# Design review: a minibinder against a Cellulomonas PKD domain-containing protein

The target is a PKD domain-containing protein from Cellulomonas, or possibly one domain of it.

Target sequence: MLSGWACPDDLLPQFSQEDLRRLTIEPLTAHRQPSGEEALVNKPLIVYADAEHRTFRTDLFGFGIDVDVYPVEYTWDFGDGQTLTTVDPGSPYPSFDVAHTYSQELTATVTLTTAWEGKYRVDEDPDHEWRDIQGTAHTTTPFEPFDVIELRSTLVG

Starting binder: SLSEEEREILEEFERALERALERGERVVVFRAGRPITYRVLRLIFQIIMKNNVKIAFEDVEIVEQ

Co-folded model of the target and the binder:
């Protein structure tokens, strides 16, 4: 119940943080360079994501709802105990803006966690405004494992 | 379909809208005096959009049923 005056903004159904988190958001595609089975100790590993929006069509209490979600933060777990959190999705070579250097040999698995924010619009909103969704949702993009190795001289004799 | 109570509320709204339009007013003030379902609310919003008017509710309560 709302005592006194109420405008459409006060009464339209609201797309909540829980509604955002119930969306099946397809994780971003992510990349590393070098991309092969091996990477080198003491050389940068470039990582980046293909940042893009996701859109959804749903309803709340019969009101038609358009939803637009977009990445706002990228957390890279490099599998060696180190993480990096940025607002920059990274870029391929020759950018090293988002990169990690391993100091020891290991088998690494990189994992990207993407934080998403969103906006929604209600069909029956007389002002047709995009409104903010409170809070965030997260997705995870795992990489295939790869070996981090040291180059060695094989010159014998 | 609409319930009897829902139809009554919409008829009350339509009368309020008709009075506002006759007076050349661009804002409809509406007090239902009882809870409004989301279905009735949605229909009210559709009607005001078609008539290019604004709405202000007084002492409103929304229910899901």
């Amino acid at each position: 119940m709302l005592s006194g005056w109420a405008c459409p903004d006060d009464l339209l159904p609201q797309f909540s943080q829980e509604d955002l988190r119930r969306l099946t958001i397809e994780p971003l595609t992510a990349h590393r360079q070098p991309s092969g089975e091996e990477a080198l100790v003491n050389k940068p590993l470039i990582v980046y994501a293909d940042a893009e929006h996701r859109t959804f069509r749903t309803d709340l209490f019969g009101f038609g709802i358009d939803v637009d979600v977009y990445p706002v933060e990228y957390t890279w777990d490099f599998g060696d105990g180190q993480t990096l959190t940025t607002v920059d999705p990274g870029s391929p070579y020759p950018s090293f803006d988002v990169a990690h250097t391993y100091s020891q040999e290991l088998t690494a698995t990189v994992t990207l966690t993407t934080a998403w924010e969103g906006k929604y619009r209600v069909d029956e909103d007389p002002d047709h405004e995009w409104r903010d969704i409170q809070g965030t949702a997260h997705t995870t993009t795992p990489f295939e494992p790869f070996d981090v190795i040291e180059l060695r001289s094989t010159l014998v004799g | 379909s609409l319930s009897e109570e829902e139809r009554e509320i919409l008829e009350e709204f339509e009368r309020a809208l008709e009075r506002a339009l006759e007076r050349g007013e661009r804002v409809v003030v509406f007090r239902a005096g009882r809870p409004i379902t989301y279905r009735v609310l949605r229909l009210i919003f559709q009607i005001i959009m078609k008539n290019n008017v604004k709405i202000a509710f007084e002492d409103v309560e929304i229910v899901e049923q």

All structures here are computed, and every effect on binding is inferred from those models, not measured.

## Design 1: V60F

The starting binder is the first template, meaning the best design so far, to which each mutation is applied. V60F enlarges a binder loop residue that touches target L2 and L11 and shares a backbone hydrogen bond with L2. Predicted binding is weaker. The complex cannot be modelled reliably, so it is only a guess that the ring is too big for this site.

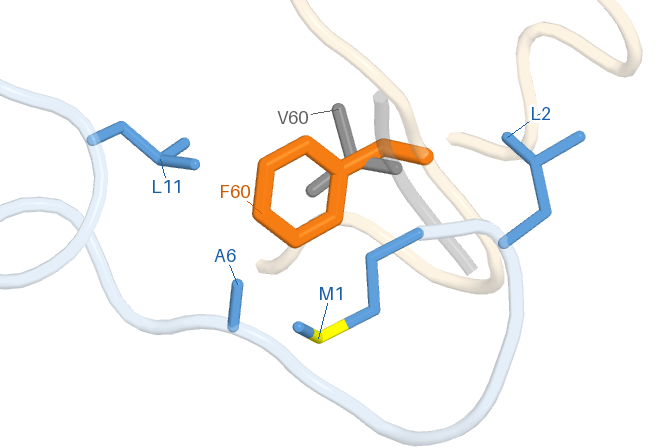
V60F beside target M1, L2, A6 and L11, with the old side chain in gray, the new one in orange and the target in blue. Only one of the repeated predictions is pictured each time, with dashes for its possible hydrogen bonds; the discussion ignores those that don't recur across predictions.

## Design 2: R42T

R42, on the binder's second helix, lies against target G62, F63 and E124. Replacing it with threonine has a strongly negative predicted effect. No dependable binding arrangement emerges. Perhaps a short, polar side chain cannot supply the nonpolar contact made by arginine's stem.

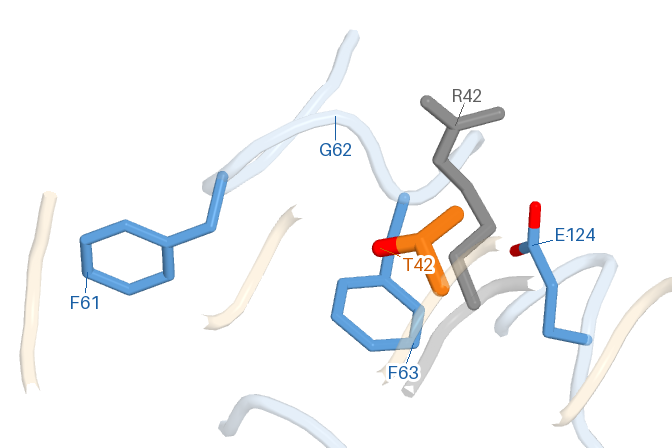
R42T with target F61, G62, F63 and E124.

## Design 3: R42V

Valine now replaces the same arginine against target G62, F63 and E124. Predicted binding is about unchanged, and the template keeps R42. V42 retains those neighbours, while binder F45 gains contacts and Y38 and V60 lose some. The charge appears dispensable, and because valine is shaped much like threonine, polarity is the likelier problem with R42T.

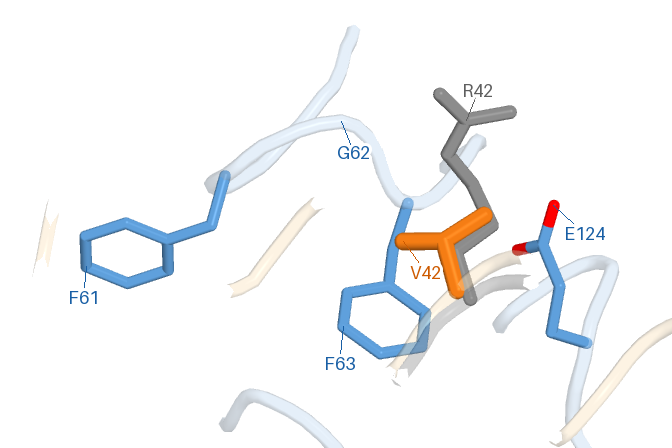
R42V with target F61, G62, F63 and E124.

## Design 4: M49Y

Farther along the helix, binder M49 rests on target E124 and P126. A tyrosine here is predicted to be very harmful. The model gives no trustworthy placement of the binder, but a rigid ring may fit this target loop less readily than flexible methionine.

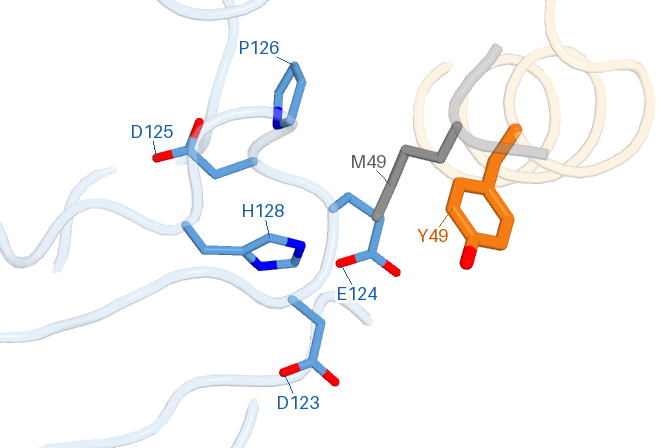
M49Y near target E124, D125 and P126.

## Design 5: E64T

E64T shortens and neutralizes a residue near the binder's C terminus that touches target F61. The predicted effect is neutral, and the mutation is not kept. T64 still meets F61, suggesting that this contact needs neither the length nor the charge of glutamate.

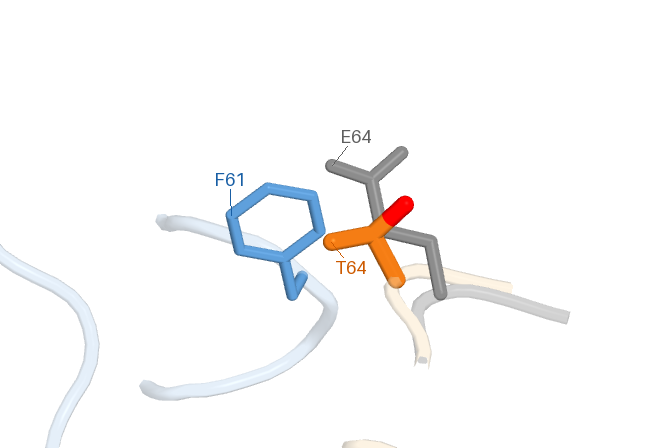
E64T beside target F61.

## Design 6: V60P

Proline replaces binder V60, the loop residue that touches target L2 and L11. Predicted binding is stronger, and V60P enters the template. P60 keeps those contacts and the backbone hydrogen bond to L2, and also reaches target A6. Elsewhere, binder F45 trades target P126 for F63. The compact ring probably fits the site while holding the loop in a suitable shape.

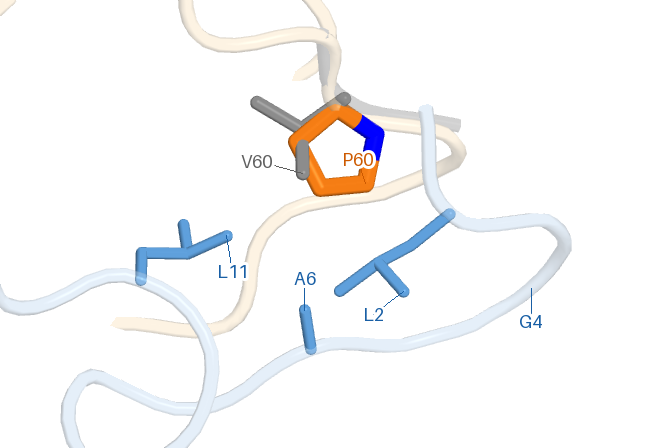
V60P among target L2, G4, A6 and L11.

## Design 7: D59N

Binder D59 hydrogen-bonds to the backbone of target G4 through both its own backbone and its side chain. Changing this loop residue to asparagine is predicted to be harmless but brings no gain, so D59 stays. N59 makes the same bonds, which suggests that hydrogen bonding matters more here than charge.

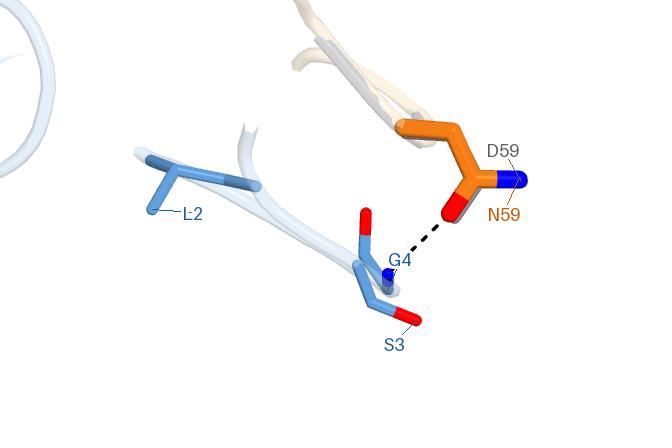
D59N alongside target L2, S3 and G4.

## Design 8: D59L

D59L puts a nonpolar side chain where the binder's aspartate bonds to target G4. Predicted binding is much weaker. L59 touches G4 and keeps the backbone bond, but the side-chain bond is gone. Binder P60 also loses its bond to target L2, and binder I55 its contact with target P8. A polar group at position 59 likely helps align the whole segment with the target's N terminus.

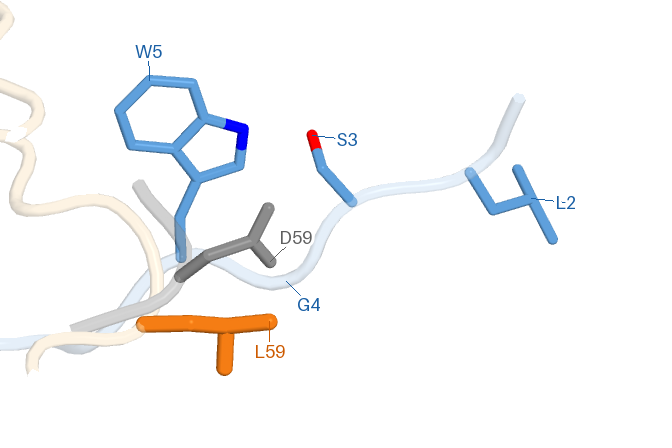
D59L alongside target L2, S3, G4 and W5.

## Design 9: E58K

E58K reverses the charge of a residue on the binder's second strand that lies against target W5. The predicted effect is positive, and the mutation is carried forward. K58 touches target G4 as well as W5. Lysine can interact favorably with a tryptophan ring, and its charge may suit this acidic target, though no new salt bridge appears.

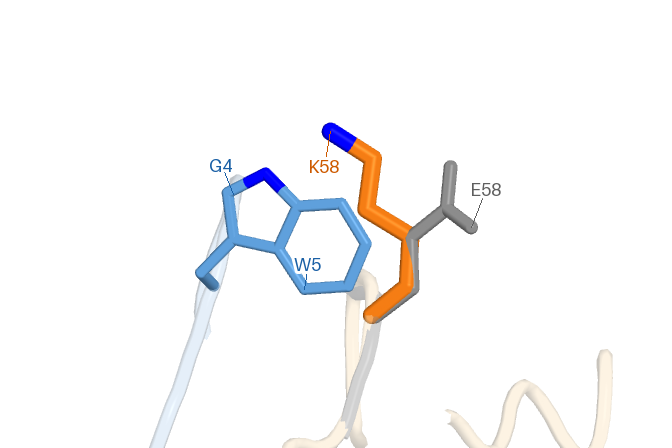
E58K next to target G4 and W5.

## Design 10: F45L

In the current template, F45 on the binder helix touches target P8, L12, F63 and E124. Trimming it to leucine is predicted to be helpful, and F45L joins V60P and E58K in the template. L45 retains only P8 and E124, so the contacts do not explain the gain. The smaller side chain may let the helix settle with less strain.

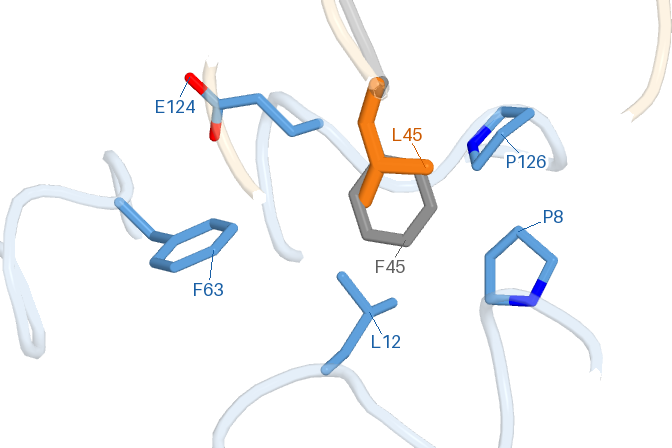
F45L with target P8, L12, F63, E124 and P126.

## Design 11: F57M

Methionine replaces F57, a binder strand residue that touches target L11 and shares a backbone hydrogen bond with target A6. Predicted binding falls sharply. M57 keeps both interactions, and a salt bridge even forms between binder K54 and target D127, leaving the loss unexplained by contacts. One possibility is that the aromatic ring fills space or braces the strand better than a flexible chain.

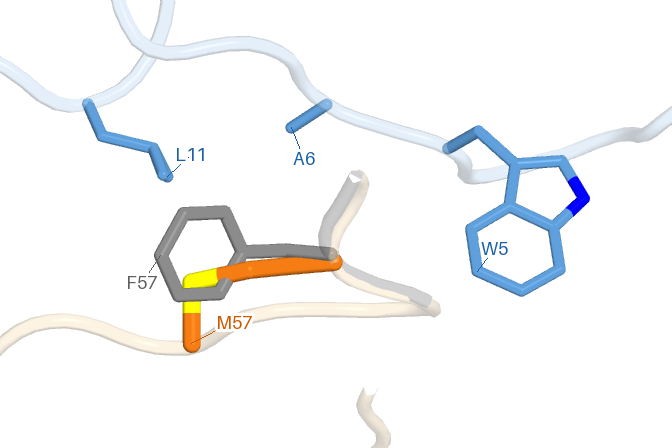
F57M near target W5, A6 and L11.

## Design 12: I55Y

On the same strand, binder I55 sits against target P8. Mutating it to tyrosine makes predicted binding far weaker. Y55 still touches P8 and extends to target L11, but reaching more residues need not mean a better fit. Its bulk or its hydroxyl may be poorly accommodated in this nonpolar patch.

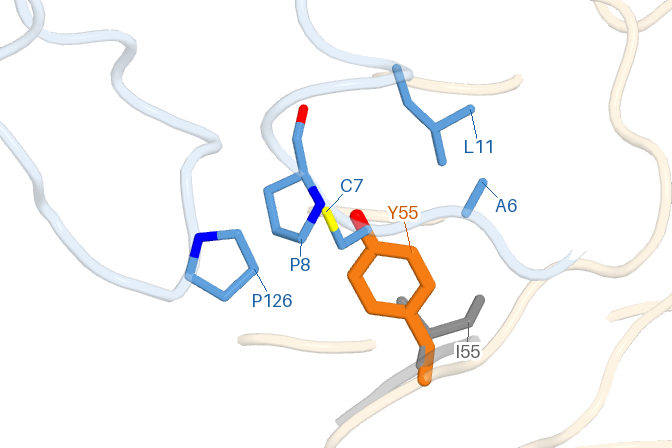
I55Y with target A6, C7, P8, L11 and P126.

## Design 13: R42S

Binder R42 now hydrogen-bonds to the backbone of target G62, besides touching G62, F63 and E124. Serine in its place has a negative predicted effect. S42 loses G62, stays against F63 and hydrogen-bonds to E124, while binder Q46 loses its own bond to E124 and binder M49 parts from target D125. As with threonine, a small polar residue probably offers too little nonpolar surface.

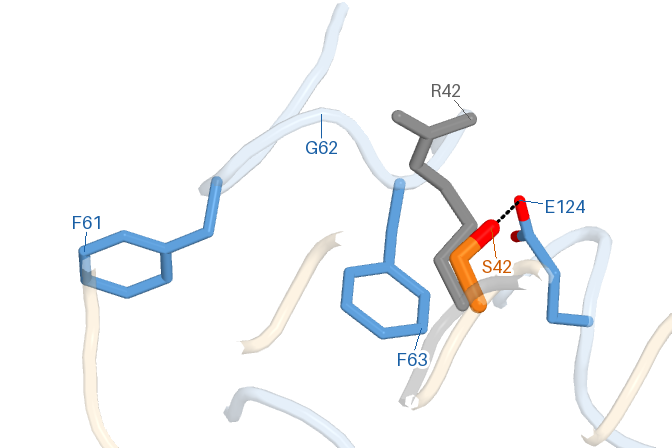
R42S with target F61, G62, F63 and E124.

## Design 14: R42L

R42L substitutes a hydrocarbon side chain for the binder arginine that bonds to target G62 and lies along F63 and E124. Predicted binding holds about level, and the template is unchanged. L42 touches the same residues without the hydrogen bond, although binder Q46 and M49 lose some contact. Together with R42V, this suggests that nonpolar packing is the main job of this position.

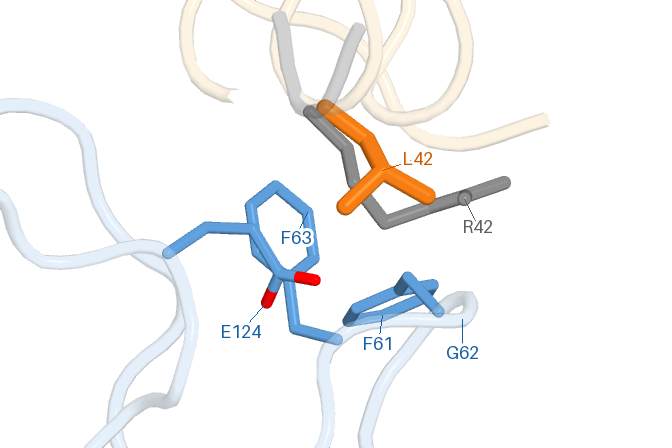
R42L with target F61, G62, F63 and E124.

## Design 15: P60L

Leucine replaces binder P60, which nestles among target L2, A6 and L11 and shares a backbone bond with L2. The mutation is predicted to be very harmful. L60 touches only L11, and the bond is lost. As with phenylalanine, extra bulk may displace the loop, which now also lacks proline's stiffness.

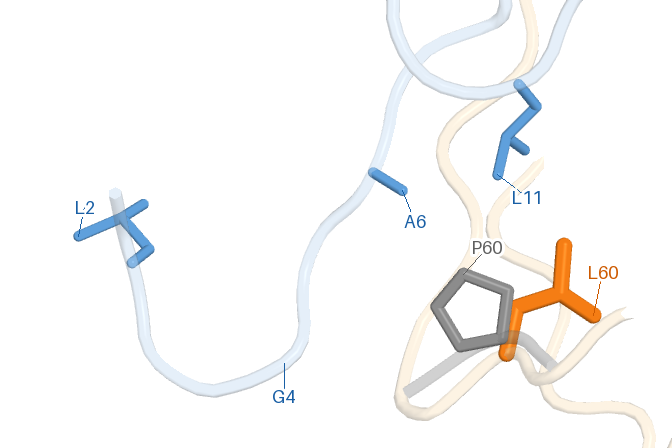
P60L among target L2, G4, A6 and L11.

## Design 16: P60D

P60D places an acidic residue where the binder's proline meets target L2, A6 and L11. The predicted effect is strongly negative. D60 makes no consistent contact with the target, probably because a carboxylate is better off in water than among these nonpolar side chains.

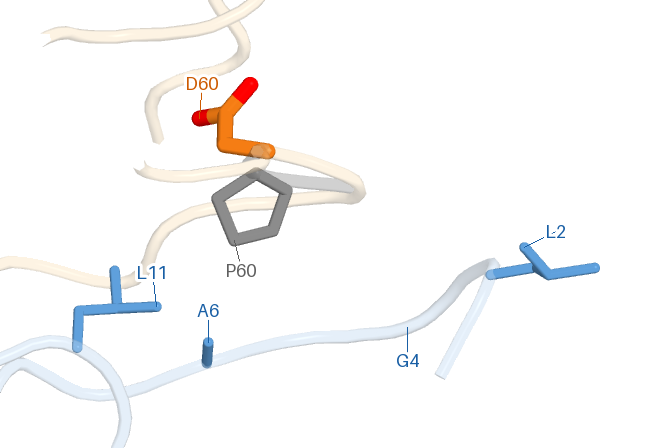
P60D among target L2, G4, A6 and L11.

## What this target wants from a binder

The best binder is design 10, which carries F45L, E58K and V60P. Its predicted binding is much stronger than that of the starting binder, and its interface is modelled with confidence.

Final binder: SLSEEEREILEEFERALERALERGERVVVFRAGRPITYRVLRLILQIIMKNNVKIAFKDPEIVEQ

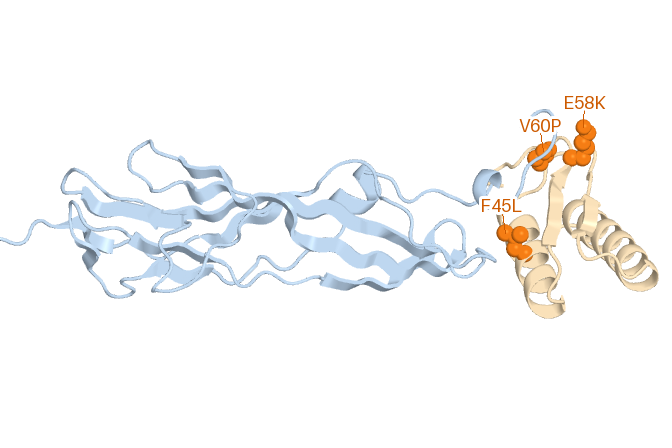
The final complex, with the target in pale blue, the binder in pale orange and the side chains of L45, K58 and P60 as orange spheres.

The predictions favor a strand and loop that follow the target's N terminus, with binder positions 57, 59 and 60 making backbone hydrogen bonds to target A6, G4 and L2, respectively. Among the side chains tried, they prefer isoleucine at 55, phenylalanine at 57, lysine at 58 beside target W5, a hydrogen-bonding aspartate or asparagine at 59, and compact, rigid proline at 60.

The binder's second helix covers target P8, L11, F61 to F63 and the loop around E124. Here the models favor nonpolar surface at 42, whether from arginine's stem, valine or leucine, along with leucine at 45 and methionine at 49. Binder Y38, L41 and Q46 also make contact but are untested, while position 64 in the tail accepts glutamate or threonine.

The predictions argue against small hydroxyl-bearing residues at binder position 42, tyrosine at 49 or 55, methionine at 57, leucine at 59, and bulky or acidic residues at 60. Overall, they favor side chains that fit the available space and preserve the backbone pairing.